Researcher: The target is a DksA C4-type domain-containing protein from Streptomyces.

Target sequence: MNDLPPDLPRLTVLETYLDLQLRAVRRSIAELQHPPVSPAAEAWTLERIRTDPQRPLGRLHRSTCHLSSGPTLNRMEARLALREPGIEPCTGCLPEEGLRE

Starting nanobody sequence: QVQLVESGGSLVQPGGSLRLSCAASGRTSSIYAMGWFRQAPGKEREFVAAITLRRGITNYADSAKGRFTLSRDNTKNTVYLQMNSLKPDDTAVYYCAAGTLGIAGSDRGFYDYWGQGTQVTVSS

In silico complex, binder last:
Amino acid sequence: MNDLPPDLPRLTVLETYLDLQLRAVRRSIAELQHPPVSPAAEAWTLERIRTDPQRPLGRLHRSTCHLSSGPTLNRMEARLALREPGIEPCTGCLPEEGLRE
Amino acid sequence: QVQLVESGGSLVQPGGSLRLSCAASGRTSSIYAMGWFRQAPGKEREFVAAITLRRGITNYADSAKGRFTLSRDNTKNTVYLQMNSLKPDDTAVYYCAAGTLGIAGSDRGFYDYWGQGTQVTVSS
Repeated sequence: MNDLPPDLPRLTVLETYLDLQLRAVRRSIAELQHPPVSPAAEAWTLERIRTDPQRPLGRLHRSTCHLSSGPTLNRMEARLALREPGIEPCTGCLPEEGLRE
Repeated sequence: QVQLVESGGSLVQPGGSLRLSCAASGRTSSIYAMGWFRQAPGKEREFVAAITLRRGITNYADSAKGRFTLSRDNTKNTVYLQMNSLKPDDTAVYYCAAGTLGIAGSDRGFYDYWGQGTQVTVSS
């Protein structure tokens, strides 16, 4: 028995609601499969990038990023690194989201 | 191409003070951070403190906070580690390190050049 509403407006609202719920479930699954490294291993890495031979350049990653390379930073060091000229966050792992506050 | 020379290590009584110096020479324009690590017998080399040379931003290991002060003299390409309230646990060879990244990080991988080390012994 199909209990879905027969009209487009209510179906559209339902679709939006179910999509939001599905995104939340997928996020929870991802967190369980790839837990944050927050317990004892909350860590970032700094990939060296050489675009200016007279200035250090780098890209910050979460330590779990598949592009991660270079020395490890703790939370405070990562916050300070993002304030340095020439340091940019990886667009793939969004390392700055863990550094708010 | 960069050479680091530490000085100031000696024997000191518990509660005493000591000032370590590290002078950089050679192609020093490529150095953006300097710091100190230490290694006690039978232990791994551990981070003590570091400073960025342009902005003077410091980072201290927990064991150093409140007791050690890192400072710089850019005119001499030298950094100083003032160590106060010394404890027997501070006994180690202290190594100066310098890096081309502008991060005063605690990971050894931030540092490209290393000195020979200077012995600090805290004993009654």

Modeller: All structures and binding effects here are predicted, not measured.

Researcher: What does S106A+D107F, in the binder's CDR3, do?

Modeller: It ranks far worse than the starting design. Originally, Ser106 hydrogen-bonds to target Glu77 through both backbone and side chain, while Asp107 lies against target Pro71 and Thr72 and bonds to the latter's backbone. Neither replacement side chain can hydrogen-bond, a possible cause, but the variant has no reliable pose to inspect.

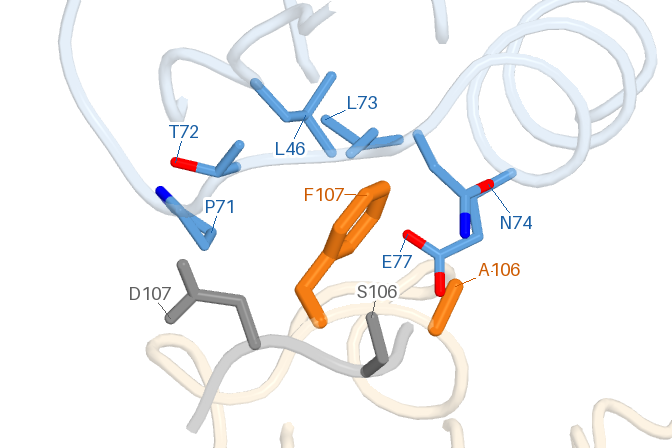
D107F+S106A laid onto the starting pose near target Pro71, Thr72 and Glu77, with old side chains gray, new ones orange and target residues blue. Only one of the repeated predictions is pictured each time, with dashes for its possible hydrogen bonds; the text follows the consensus of the predictions, so the two can differ.

Researcher: And L101M+D112E, in the same loop?

Modeller: That is predicted to be harmless, ranking about level with the start. Met101 keeps leucine's contacts with target Leu46 and Arg48 and adds Pro71, while Glu112 preserves the salt bridge to Arg48. Binder Ile103 loses contact with target Glu84. The starting design remains the running best.

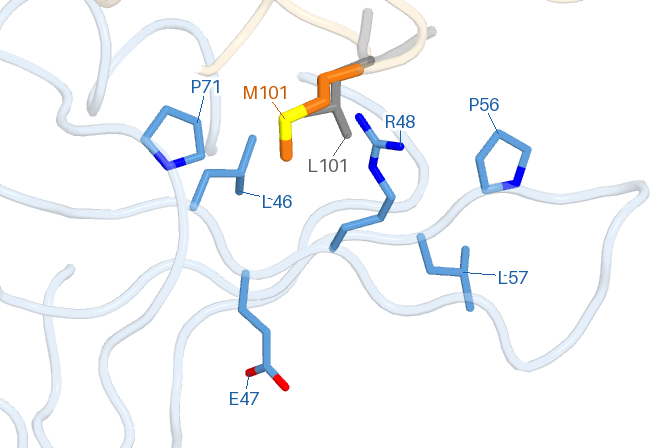
L101M with target Leu46, Arg48 and Pro71.

Researcher: How does Y32E+F110T, spanning CDR1 and CDR3, fare?

Modeller: Predicted binding is weaker. Tyr32 rests on target Pro56 and bonds to the Gln54 backbone, whereas Glu32 finds no lasting partner. Phe110 covers target Leu46, Pro71 and Leu73, a hydrophobic patch suited to its ring; Thr110 offers only a backbone hydrogen bond to target Arg48. Binder Thr100 also loses its bond to that arginine.

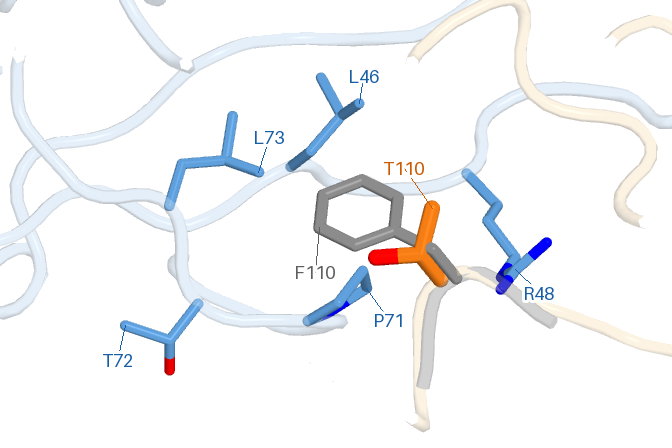
F110T with target Leu46, Arg48, Pro71 and Leu73.

Researcher: What about I103Y+S106K in CDR3?

Modeller: The predicted effect is strongly negative. Ile103 normally sits against target Ala81 and Glu84, and Ser106 bonds to target Glu77. The larger replacements may crowd this region, despite lysine's complementary charge, but the binder's placement is too uncertain to tell.

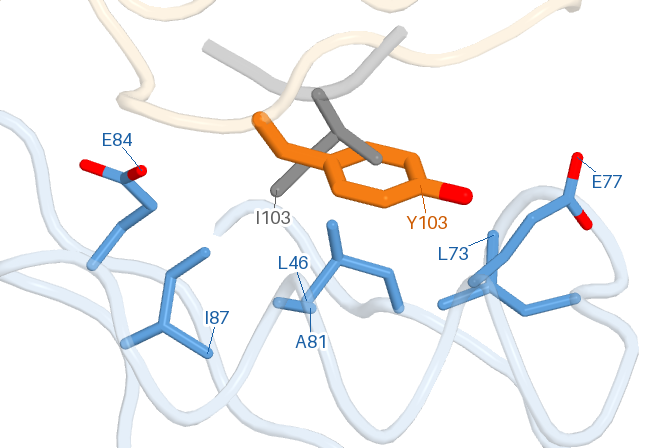
I103Y with target Glu77, Ala81 and Glu84.

Researcher: What happens with Y32N+F110Y?

Modeller: It is predicted to bind far worse. Asn32 removes the ring lying on target Pro56, and Tyr110 adds a hydroxyl where phenylalanine meets the target's hydrophobic patch. Burying that polar group could be costly, though no dependable pose emerges and neither mutation is isolated.

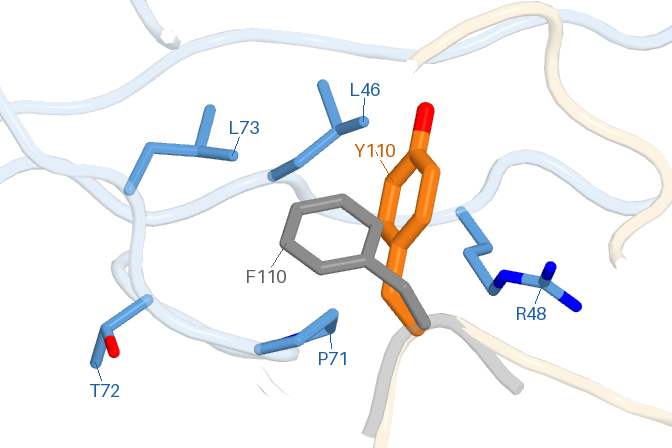
F110Y with target Leu46, Pro71 and Leu73.

Researcher: And S106E+D112N?

Modeller: This variant ranks far worse, with no trustworthy pose. Glu106 would put a negative charge by target Glu77, where serine donates a hydrogen bond, and neutral Asn112 cannot keep aspartate's salt bridge to target Arg48. Either change could contribute.

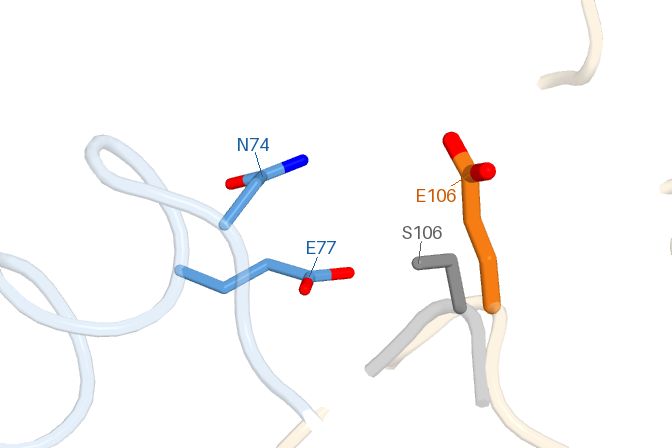
S106E with target Asn74 and Glu77.

Researcher: How about Y32D+R55H, in CDR1 and CDR2?

Modeller: The pair is predicted to be very harmful. Binder Arg55 forms a salt bridge with target Glu84 and bonds to the Arg83 backbone, and the shorter, mostly neutral histidine probably cannot do both. Asp32 also gives up tyrosine's packing against target Pro56. The new contacts cannot be assigned reliably.

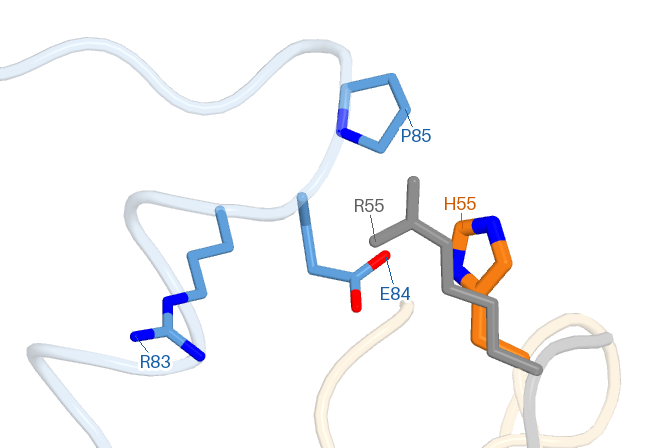
R55H laid onto the starting pose near target Arg83, Glu84 and Pro85.

Researcher: What does Y32R+L101V do?

Modeller: Predicted binding is essentially unchanged, so the running best stays. Arg32 loses tyrosine's hold on target Gln54 and Pro56, and the shorter Val101 keeps target Arg48 but no longer reaches Leu46. The contacts don't explain why these losses are tolerated, but the result cautions against blaming earlier setbacks on losing Tyr32 alone.

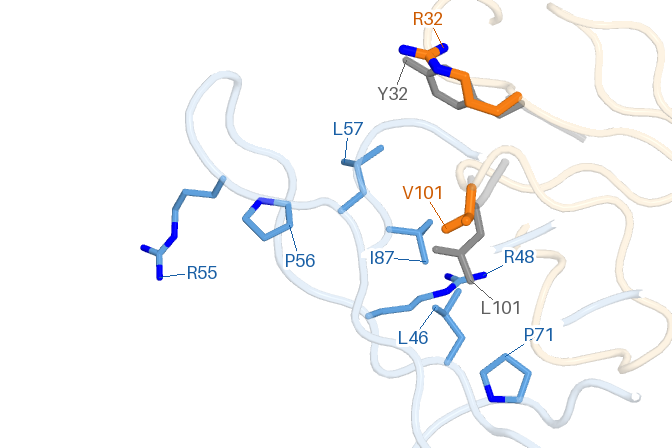
L101V+Y32R with target Leu46, Arg48 and Pro56.

Researcher: And T100R+D107S in CDR3?

Modeller: It ranks worse. Thr100's hydrogen bond to target Arg48 gives way to two neighbouring positive charges, which probably repel. Ser107 only grazes target Pro71 and Thr72, losing aspartate's bond to the backbone there, and binder Leu101 slips off target Leu46.

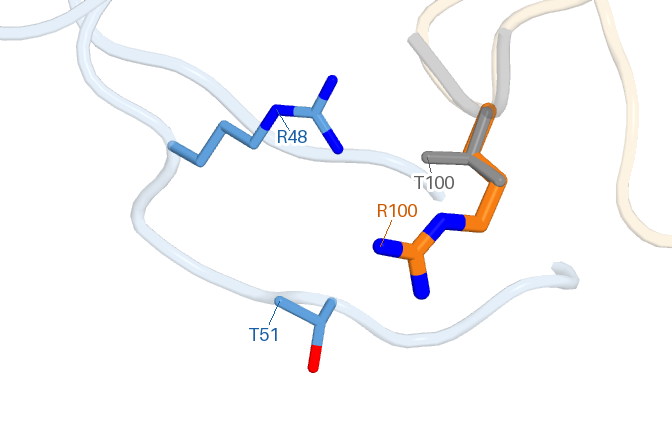
T100R with target Arg48 and Thr51.

Researcher: How does A104H+D112E, also in CDR3, compare?

Modeller: Its predicted effect is negative. Ala104 merely brushes target Glu77, and His104 likewise brushes target Leu80, while Glu112 retains the salt bridge. Contacts shift elsewhere: binder Ile57 leaves target Leu80, and binder Ile103 trades target Glu84 for Leu80. D112E is tolerated alongside L101M, so histidine is the likelier cause, though that is an inference.

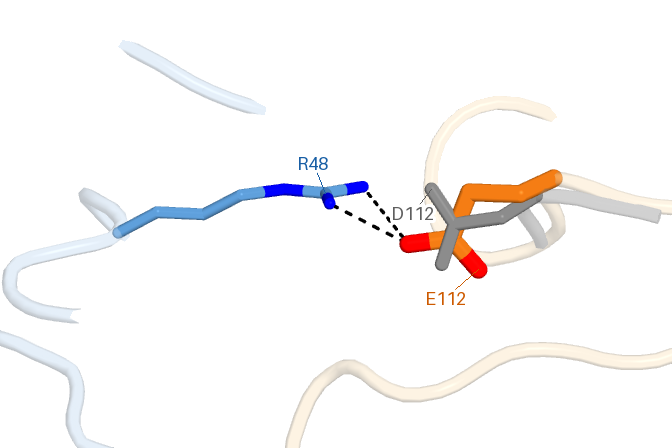
D112E with target Arg48.

Researcher: What about L101M+I103M?

Modeller: This is predicted to bind better and becomes the running best, carrying both mutations forward. Met101 again adds target Pro71 to Leu46 and Arg48. Where Ile103 touches target Ala81 and Glu84, Met103 reaches target Leu46, Leu73, Glu77 and Ala81. Flexible, unbranched side chains may fit this largely hydrophobic surface more closely, though I103M is never seen alone. Meanwhile, binder Tyr32 switches its hydrogen bond from target Gln54 to Glu84, and binder Arg55 gains contact with target Pro85.

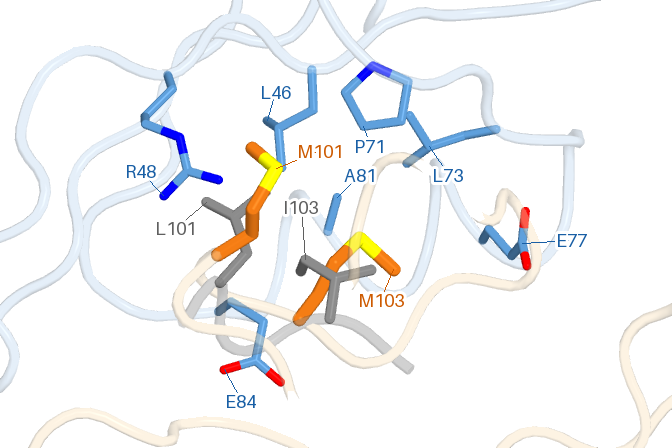
I103M+L101M with target Leu46, Pro71, Leu73 and Ala81.

Researcher: On that background, what does R54H+R55Y in CDR2 do?

Modeller: Predicted binding is weaker than for the running best. Binder Arg54 hydrogen-bonds to target Gln54, and binder Arg55 engages target Arg83, Glu84 and Pro85. Neither new ring holds a stable contact, suggesting that arginine's reach or charge matters here.

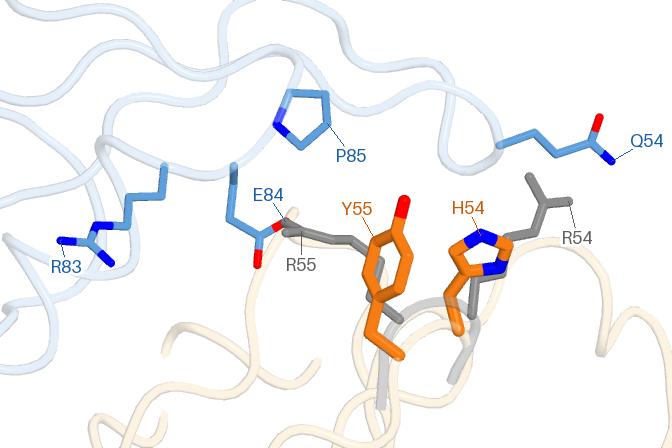
R55Y+R54H with target Gln54, Arg83, Glu84 and Pro85.

Researcher: And R55N+G102D, across CDR2 and CDR3?

Modeller: It is predicted to be harmful. Asn55 scarcely reaches target Glu84, so the salt bridge goes. Gly102 only skims the target, but Asp102 brings a negative charge close to that same glutamate, plausibly turning attraction into repulsion. Binder Met103 also loses target Leu73.

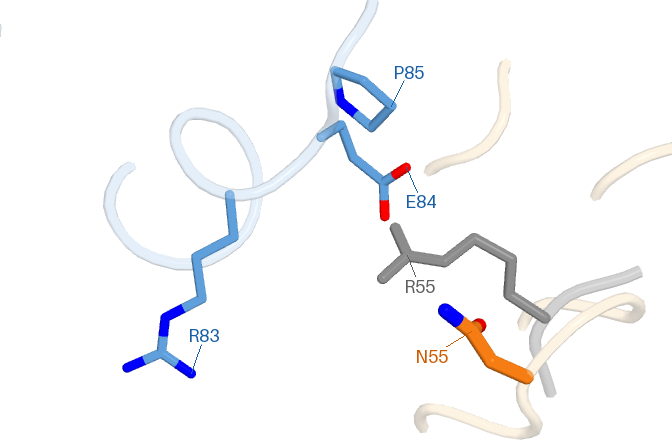
R55N with target Arg83, Glu84 and Pro85.

Researcher: How does S30F+Y32W in CDR1 fare?

Modeller: It ranks better, and both mutations join the running best. Ser30 touches only target Pro53, whereas Phe30 spreads across target Thr51, Asp52 and Pro53. Trp32 stays on target Pro56 without tyrosine's bond to Glu84, and binder Thr100 gains contact with target Thr51. Aromatic rings often stack well against proline, so broader coverage of this loop may explain the pair's gain.

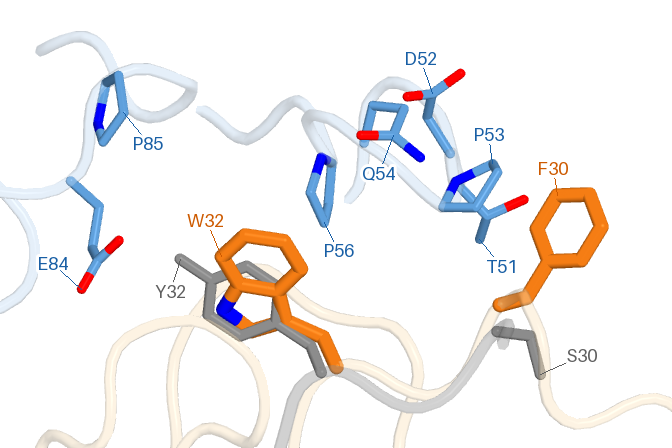
Y32W+S30F with target Thr51, Asp52, Pro53 and Pro56.

Researcher: What happens with F30M+D112F?

Modeller: Predicted binding is much weaker. Met30 keeps only a glancing contact with target Pro53, giving up the ring's wider coverage. Phe112 lies against target Arg48 but cannot replace aspartate's salt bridge. Lost packing and lost charge pairing may both matter.

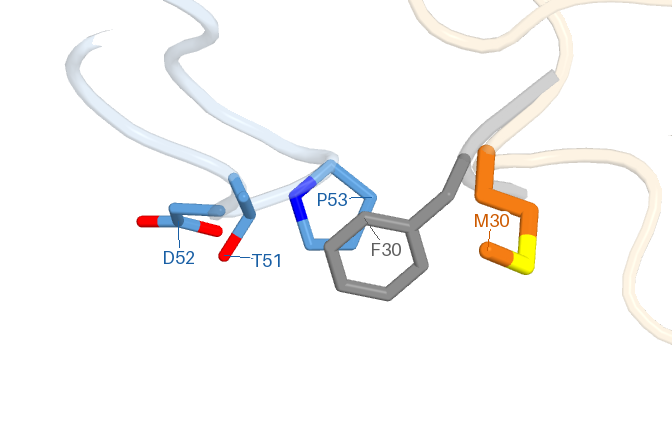
F30M with target Thr51, Asp52 and Pro53.

Researcher: And R55K+D107T?

Modeller: That ranks far worse than the running best, and its pose is unresolved. Lys55 keeps the charge but lacks the flat guanidinium group that arginine offers target Glu84. Thr107 lacks the carboxylate that suits hydrogen bonding to both backbone and side chain of target Thr72. Precise geometry may matter at either site.

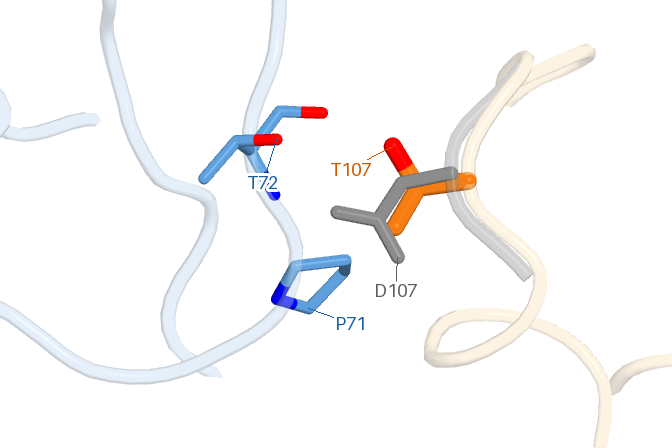
D107T laid onto the running best's pose near target Pro71 and Thr72.

Researcher: Which design is best overall?

Modeller: The one carrying S30F+Y32W+L101M+I103M, which is predicted to bind better than the start and has a confidently modelled interface.

Final sequence: QVQLVESGGSLVQPGGSLRLSCAASGRTSFIWAMGWFRQAPGKEREFVAAITLRRGITNYADSAKGRFTLSRDNTKNTVYLQMNSLKPDDTAVYYCAAGTMGMAGSDRGFYDYWGQGTQVTVSS

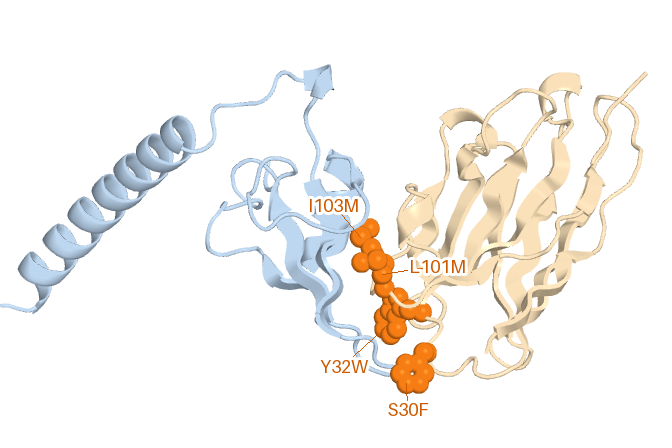
The whole final complex, with the target pale blue, the binder pale orange and side chains that differ from the start as orange spheres.

Researcher: What does this target want from a binder?

Modeller: The predictions favor hydrophobic CDR3 side chains, Met101, Met103 and Phe110, over target Leu46, Pro71 and Leu73, and aromatic rings at binder positions 30 and 32 against the target loop holding Pro53 and Pro56. Around these, they favor keeping the polar pairs: binder Arg55 with target Glu84, binder Asn59 and Ser106 with target Glu77, binder Asp107 with target Thr72, and binder Thr100 and an acidic residue at 112 with target Arg48.

They disfavor placing positive charge beside target Arg48 or negative charge beside target Glu77 or Glu84. Every variant replacing binder Arg55, Ser106, Asp107 or Phe110 also ranks worse, even with similar chemistry. Because all the mutations come in pairs, each single-position preference remains an inference.